Shaping a nanobody against the toxin RelE

An arginine in a loop of the target, the addiction module toxin RelE from Alphaproteobacteria, meets the starting nanobody in two ways: through backbone hydrogen bonds and through its charged side chain. Every structure and binding outcome described here is a computational prediction, with no measurement behind it.

Target sequence: MPEVVFGPAARVEIAEAAAWYEARRAGLGEAFVAEIDHIVGRMKSNSRQFPVLHRGIRRALLRHFPYGLFFLIHPDVIHVLACFHSSRDPRGWRERG

Starting nanobody: QVQLVESGGGLVQAGGSLRLSCAASGRTVSDNAMGWFRQAPGKEREFVAVVDGSGIIIDYAHSVKGRFTISRDNAKNTVYLQMNSLKPEDTAVYYCAVYEDDDDGTTTIYWGQGTQVTVSS

Here is the predicted structure of the unmutated complex.
Amino acid sequence: MPEVVFGPAARVEIAEAAAWYEARRAGLGEAFVAEIDHIVGRMKSNSRQFPVLHRGIRRALLRHFPYGLFFLIHPDVIHVLACFHSSRDPRGWRERG
Amino acid sequence: QVQLVESGGGLVQAGGSLRLSCAASGRTVSDNAMGWFRQAPGKEREFVAVVDGSGIIIDYAHSVKGRFTISRDNAKNTVYLQMNSLKPEDTAVYYCAVYEDDDDGTTTIYWGQGTQVTVSS
Repeated sequence: MPEVVFGPAARVEIAEAAAWYEARRAGLGEAFVAEIDHIVGRMKSNSRQFPVLHRGIRRALLRHFPYGLFFLIHPDVIHVLACFHSSRDPRGWRERG
Repeated sequence: QVQLVESGGGLVQAGGSLRLSCAASGRTVSDNAMGWFRQAPGKEREFVAVVDGSGIIIDYAHSVKGRFTISRDNAKNTVYLQMNSLKPEDTAVYYCAVYEDDDDGTTTIYWGQGTQVTVSS
């Protein structure tokens, strides 16, 4: 199974989102992180189940939070580049236009 | 068929700056993620930076974050790497990369020829 590596931007974005949710309700930040961990398991099992957003970049949407993980597949590594709220999603922009 | 040509490499003193360019030809790459890798003598090629087709999704290797900036100009079919505060450790051949998805969903990286960057102390 390939390793999943989070880039520096993705780490900060996940931490900030988790902190924001935890401040809204105790336990909600933990739920957010748990969904991230579940998606990581799915990436390791079959990264191609997630649709291509732009050539080379795939998007995995969280089920219960309006966020997506954006990642690349390198030869031996899945590189998570970003964790964006749906308002920042490049595909959401194109779909509205 | 895409061809990538890097330029802007050279010899520079530590603390200096260089700007690398990578011009794509053969087809438009405005919808492709593109990036930079580097390879020092005796080492494996390592990731440096990447930007998606829209210019919104950007990431860097930890070793270069804060010093290097990737950007793209889709009208010129070109990606850039601005390298500031250069260190001798940054000495390497720098390769441009474009990410392509094949019909079966496999991602393939296509490489340029590389451009040498040498940082002297």

Residues are numbered sequentially along each chain, without an antibody numbering scheme. The arginine is the target's Arg55, which pairs its backbone with binder Asp31 and Ala33 in CDR1, the first binding loop, and forms a salt bridge with Glu100 in CDR3. CDR2 covers a hydrophobic patch that includes target Phe70, Leu81 and Phe84, while CDR3 also reaches target Arg48 and Arg58. Each round applies mutations to the working design, the best nanobody so far.

Round 1 introduces Asp31Glu + Ile56Pro + Ile109Thr, and predicted binding is greatly reduced. Binder Ile56 originally rests against target Phe84 and Pro90. Proline would shrink that hydrophobic contact and constrain the CDR2 backbone, but the variant has no reliable modelled placement, and either of the other mutations could share the blame.

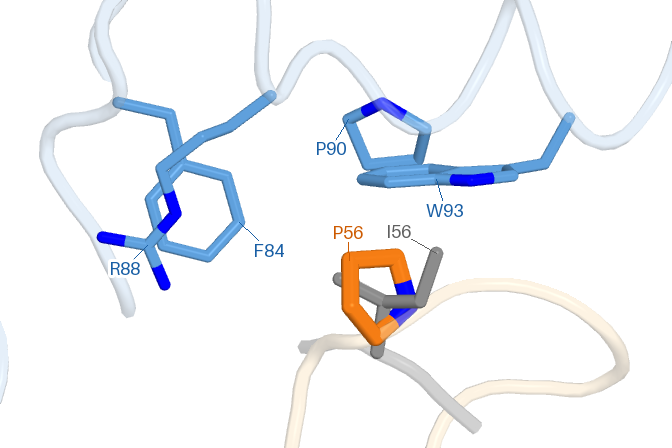
Ile56Pro beside target Phe84 and Pro90, with the old side chain in gray, the new one in orange and target residues in blue. Here and below, any dashes link polar atoms that lie close in one sampled model; the discussion ignores those that don't recur across predictions.

In round 2, Gly53Asn + Gly105Glu gives a poorer predicted binder. In the working design, Gly53 grazes target His54, and the backbone of Gly105 hydrogen-bonds to target Arg58. Adding side chains may crowd or reshape a loop, although the new complex is too uncertain to show this.

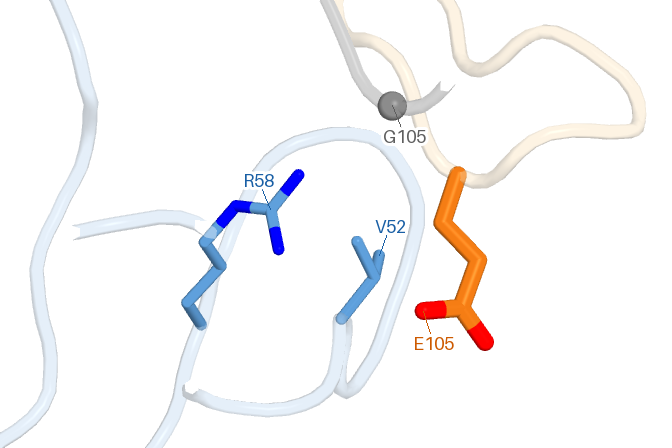
Gly105Glu with target Val52 and Arg58.

With Asp31Glu + Asp52Thr + Tyr99Phe in round 3, predicted affinity falls sharply. Binder Tyr99 lies against target Leu72 and His74 and hydrogen-bonds to the latter, while binder Asp52 bonds to target His54. Phenylalanine lacks the hydroxyl and threonine the carboxylate, so both histidine bonds are plausibly at risk. No dependable structure emerges to confirm it.

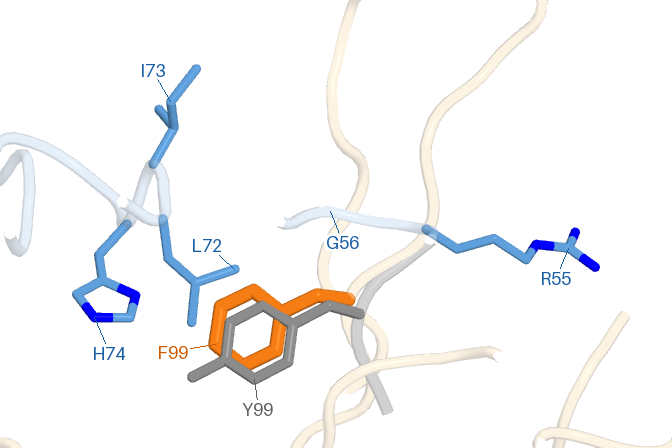
Tyr99Phe with target Leu72, Ile73 and His74.

Round 4 tests Asp52Thr + Gly105Asp, a much poorer predicted binder. The variant cannot be placed with confidence. Besides bonding to target His54, binder Asp52 touches target Ile57, and a branched threonine may fit badly there, though the loss of the glycine cannot be judged separately.

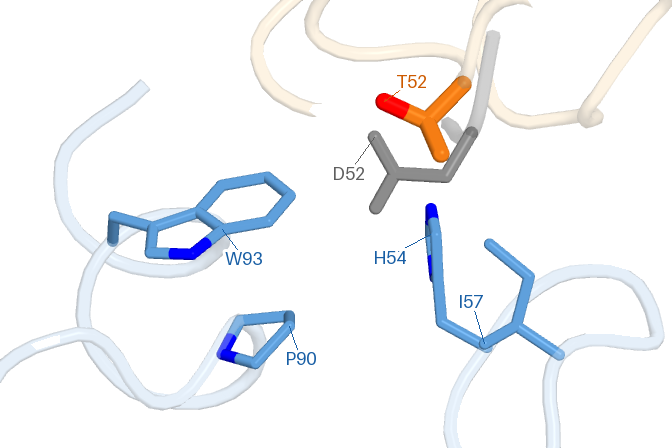
Asp52Thr with target His54, Ile57, Pro90 and Trp93.

Asn32His + Tyr99His, in round 5, reduces predicted binding. The nanobody shifts on the target. Its residue 32 leaves target Arg55 for Arg63, and its residue 99 leaves target Leu72 and His74 for Leu61, Arg63, Pro66 and a hydrogen bond to the Leu62 backbone. The salt bridge to target Arg55 and the hydrogen bond to target Arg48 disappear, and the new contacts apparently do not compensate.

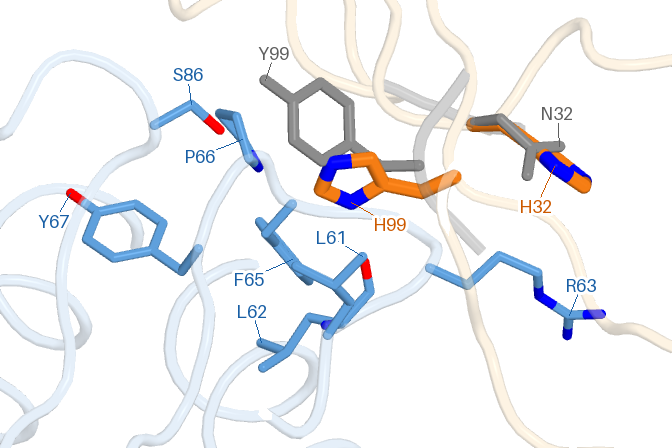
Tyr99His + Asn32His near target Leu61, Leu62, Arg63 and Pro66, with the old binder laid onto the new pose.

Round 6 combines Asp31Glu + Glu100Leu, and predicted affinity falls steeply. Leucine cannot replace the salt bridge from binder Glu100 to target Arg55. That is a reasonable explanation, but the variant's position is unresolved and binder residue 31 changes too.

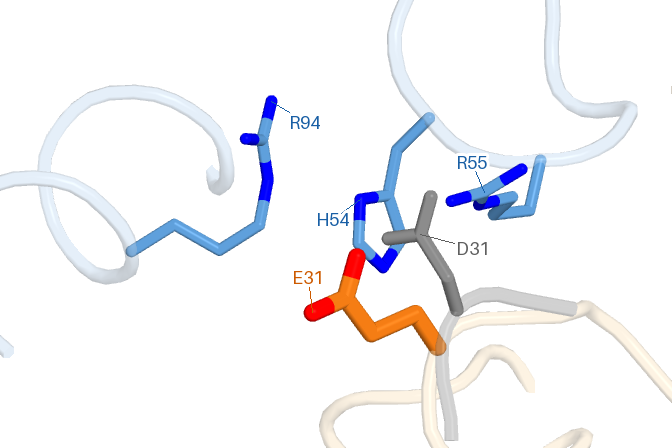
Asp31Glu with target His54, Arg55 and Arg94.

Round 7 makes Arg27His + Asp31Ser + Asp52Glu, leaving predicted binding much reduced. Binder Arg27 sits near target Arg55, so removing its positive charge should ease repulsion. Any such benefit seems to be outweighed, perhaps because a longer acid at binder position 52 misses target His54. The prediction offers no trustworthy new contacts.

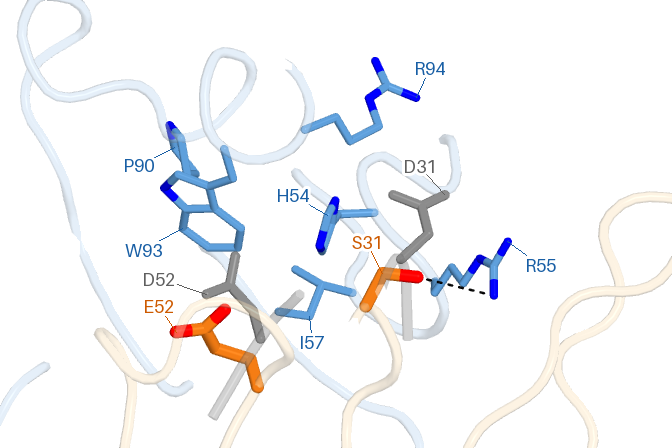
Asp52Glu + Asp31Ser with target His54, Arg55 and Ile57.

The round 8 variant, Asp31His + Thr106Trp, is a poorer predicted binder. It removes an acid beside target Arg55 and puts a bulky ring where binder Thr106 hydrogen-bonds to target Arg48. Either could unsettle an arginine contact, and without a well-defined complex the cause stays open.

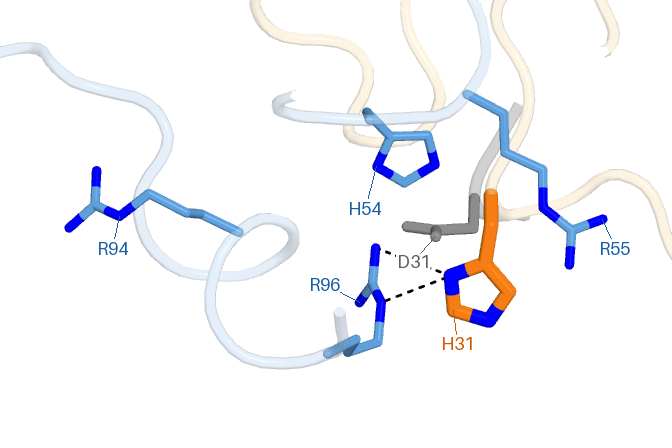
Asp31His with target His54, Arg55, Arg94 and Arg96.

For Asp31Trp + Ile109Gln in round 9, predicted affinity falls a long way. Binder Ile109 only brushes target His74 and Pro75, and binder Asp31 bonds through its backbone, which tryptophan could also do. The old contacts therefore explain little, and no reliable new ones are available.

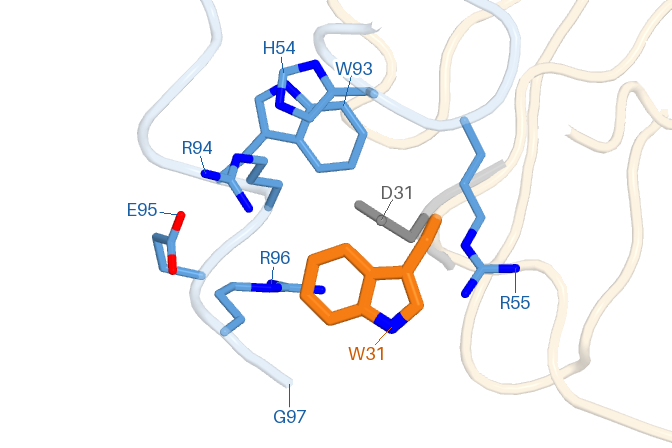
Asp31Trp with target Arg55, Trp93 and Arg94.

Round 10 brings Asp52Ile + Thr107Val, and predicted binding is strongly reduced. Both mutations replace polar groups with hydrocarbon. Binder Thr107 has only marginal contact with target Gly56 and Ile73, so suspicion falls more on isoleucine's inability to hydrogen-bond to target His54, though the variant's placement is uncertain.

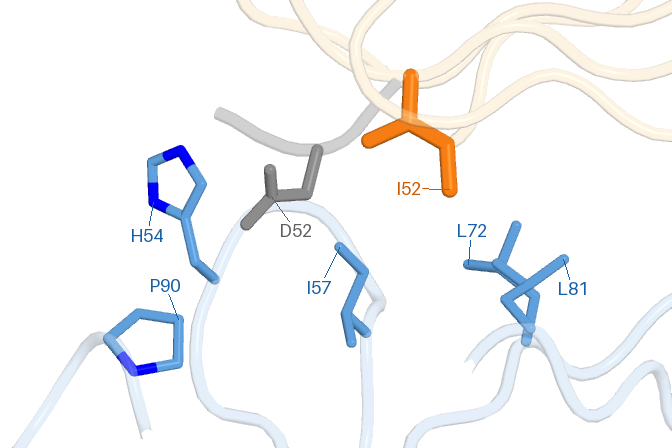
Asp52Ile with target His54, Ile57, Leu72 and Leu81.

In round 11, Asp52Ile + Tyr99Lys + Ile109Val yields a far poorer predicted binder. No convincing complex forms. The side chains that bond to target His54 and His74 are both replaced, and lysine brings positive charge toward an arginine-rich surface, any of which could hurt. The starting nanobody remains the working design.

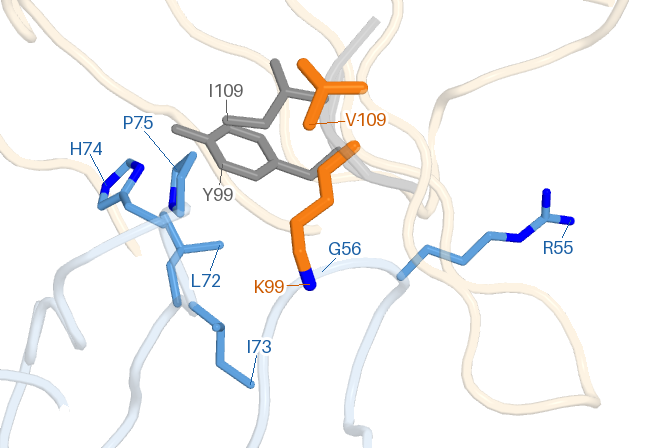
Tyr99Lys + Ile109Val near target Leu72, His74 and Pro75, with the variant laid onto the earlier design's pose.

Round 12 introduces Glu100Asp + Asp101Glu + Thr106Asn, and predicted binding is improved. The binder's shorter Asp100 keeps the salt bridge to target Arg55 and now also nestles against it. Binder Glu101 preserves the contacts with target Val52 and Arg55 and the bond to the Gly56 backbone, while binder Asn106 takes over the bond to target Arg48. The gain may come from a closer fit with the same charges. All three mutations enter the working design.

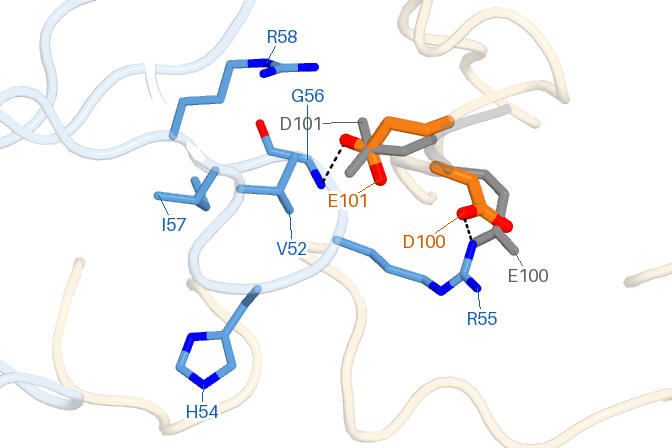
Asp101Glu + Glu100Asp with target Val52, Arg55 and Gly56.

With Ile57Leu + Gly105Asp in round 13, predicted affinity rises. Binder Asp105 retains the backbone bond to target Arg58 and adds a salt bridge to it. Binder Leu57 stays against target Phe70 and Phe84 but gives up Leu81 and Pro90, and binder Asp59 settles against target His79. Either mutation could supply the gain, and both are carried forward. Since Gly105Asp is tolerated here, Asp52Thr becomes the likelier culprit in round 4.

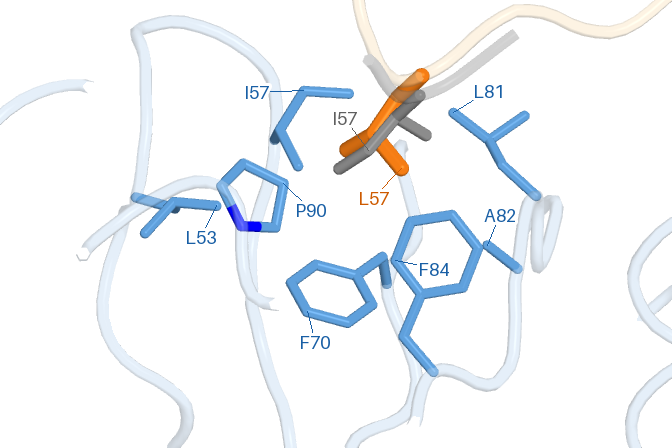
Ile57Leu with target Phe70, Leu81, Phe84 and Pro90.

Asn32Gln + Val50Leu, in round 14, greatly reduces predicted binding. Binder Asn32 leans on target Arg55, and binder Val50 fits against target Leu72 and Leu81. Each mutation adds a carbon without changing chemical character, suggesting that at least one site has little spare room, but the modelled complex is too doubtful to locate a clash.

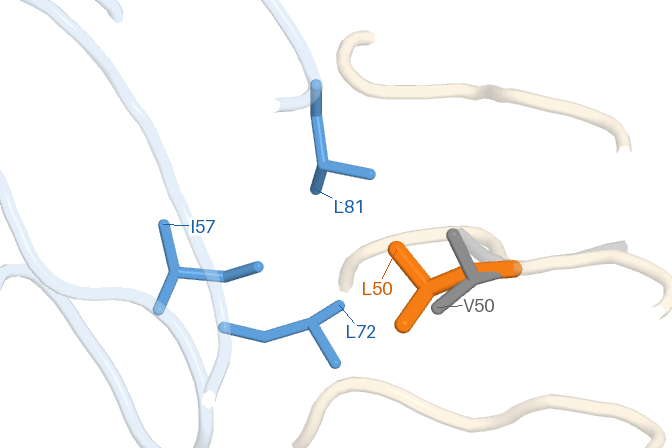
Val50Leu with target Ile57, Leu72 and Leu81.

Round 15 tests Asp31Glu + Asp52Glu + Gly53His, and predicted affinity falls sharply. Binder Glu31 loses the backbone bond to target Arg55. Binder Glu52 still touches target Ile57 but no longer bonds to His54. The binder's new His53 does lie against target His54, while its Ile56 loses contact with target Pro90. Both acids keep their charge, so geometry seems to matter here, although the added histidine could also cause the displacement.

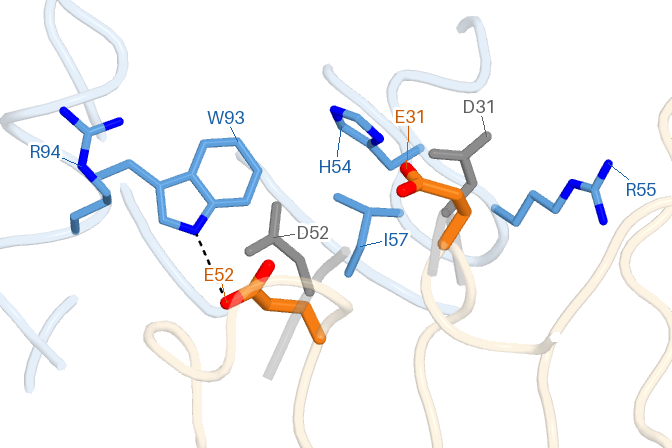
Asp52Glu + Asp31Glu with target His54, Arg55 and Ile57.

The round 16 variant, Asp104Asn + Asp105Asn, is a better predicted binder. Binder residue 104, previously just skimming target Arg48, now bonds to it through its own backbone. Binder Asn105 keeps its backbone bond to target Arg58, trades the salt bridge for a hydrogen bond, and also bonds to the backbone of target Arg48. An amide can donate as well as accept hydrogen bonds, which may suit this spot better than a charge. Binder Leu57 also gains contact with target Ile57. Both mutations join the working design.

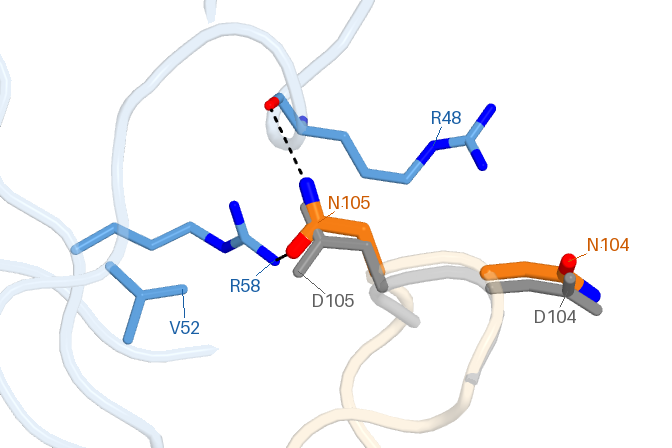
Asp105Asn + Asp104Asn with target Arg48, Val52 and Arg58.

Round 17 combines Asp31Trp + Asn32Asp + Asn104Phe, and predicted binding is much reduced. The backbone bonds at binder positions 31 and 104 survive, Trp31 reaches target Arg94, and Asp32 adds a salt bridge to target Arg55. These apparently favorable contacts do not explain the outcome, a reminder that added contacts need not mean a better design.

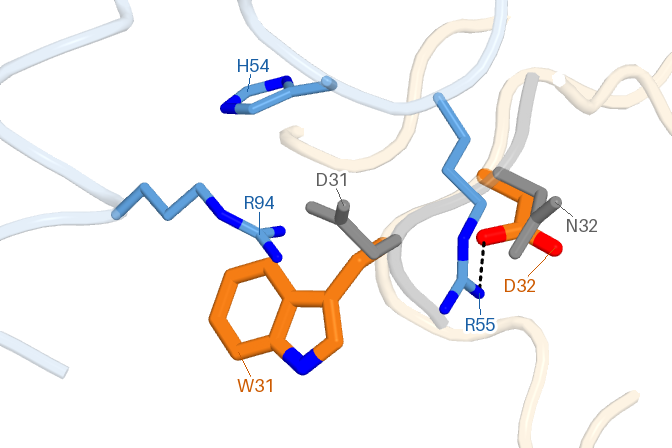
Asp31Trp + Asn32Asp with target His54, Arg55 and Arg94.

In round 18, Glu101Thr + Asn106Glu makes a far poorer predicted binder. Binder Asn106, by now only lightly touching target Arg48, becomes a glutamate that forms a salt bridge with it. The short Thr101, however, keeps only target Val52, losing Arg55 and the bond to the Gly56 backbone. That hold on the target loop seems to be worth more than the new charge pair.

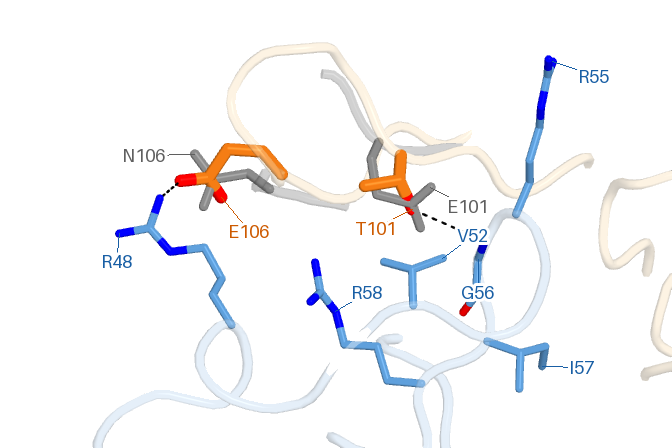
Glu101Thr + Asn106Glu with target Arg48, Val52, Arg55 and Gly56.

Round 19 brings Leu57Ile + Asn105Leu + Asn106Tyr, and predicted affinity falls. Binder Leu105 keeps only its backbone bond to target Arg58. Binder residue 57 stays on target Phe70 but exchanges target Ile57 and Phe84 for Leu81 and Pro90, and binder Thr107 loses its contact with target Ile73. Binder Tyr106 lies against target Arg48 and bonds to it, apparently without offsetting these changes.

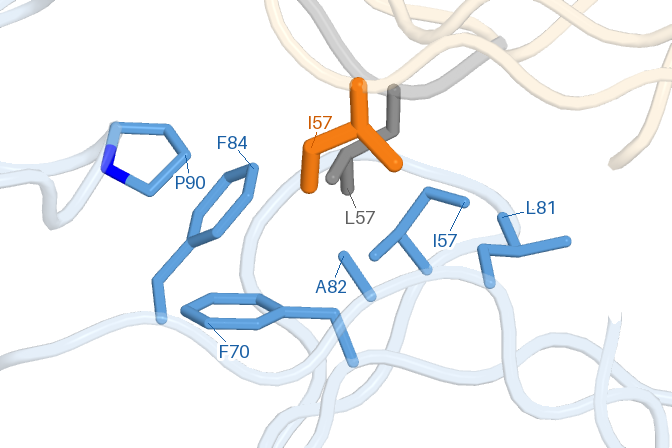
Leu57Ile with target Ile57, Phe70, Leu81, Phe84 and Pro90.

The best design overall is the working design from round 16, a far better predicted binder than the start. It carries Ile57Leu + Glu100Asp + Asp101Glu + Asp104Asn + Gly105Asn + Thr106Asn.

Final nanobody: QVQLVESGGGLVQAGGSLRLSCAASGRTVSDNAMGWFRQAPGKEREFVAVVDGSGILIDYAHSVKGRFTISRDNAKNTVYLQMNSLKPEDTAVYYCAVYDEDDNNNTTIYWGQGTQVTVSS

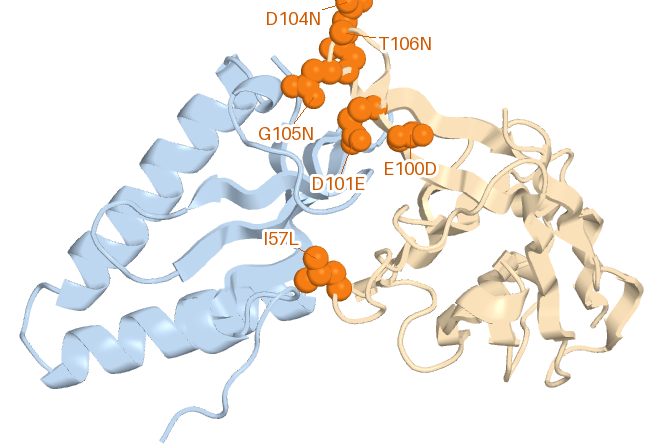
The whole final complex, with the target in pale blue, the binder in pale orange and side chains that differ from the start as orange spheres.

The predictions favor a binder that holds the target's Arg55 loop through backbone bonds from positions 31 and 33, a short acid at 100, and an acid at 101 that bonds to the target's Gly56 backbone. Beside target Arg48 and Arg58, they favor neutral amides at binder positions 104 to 106. For the hydrophobic patch they favor the binder's aliphatic Val50, Ile56 and Leu57, with its Asp52, Tyr99 and Asp59 hydrogen-bonding to target His54, His74 and His79, respectively. Framework residues Phe37 and Phe47 of the binder add aromatic contact around target His74 and His79.

The predictions argue against replacing binder Asp31, Asn32, Asp52 or Tyr99, adding a side chain at Gly53, or placing large hydrophobic residues at positions 104 to 106. Because the mutations always come in groups, each single-position preference remains an inference. An extra salt bridge is no guarantee on this arginine-rich surface, where predicted binding appears to depend more on side chains whose length and polarity keep the hydrogen bonds in place.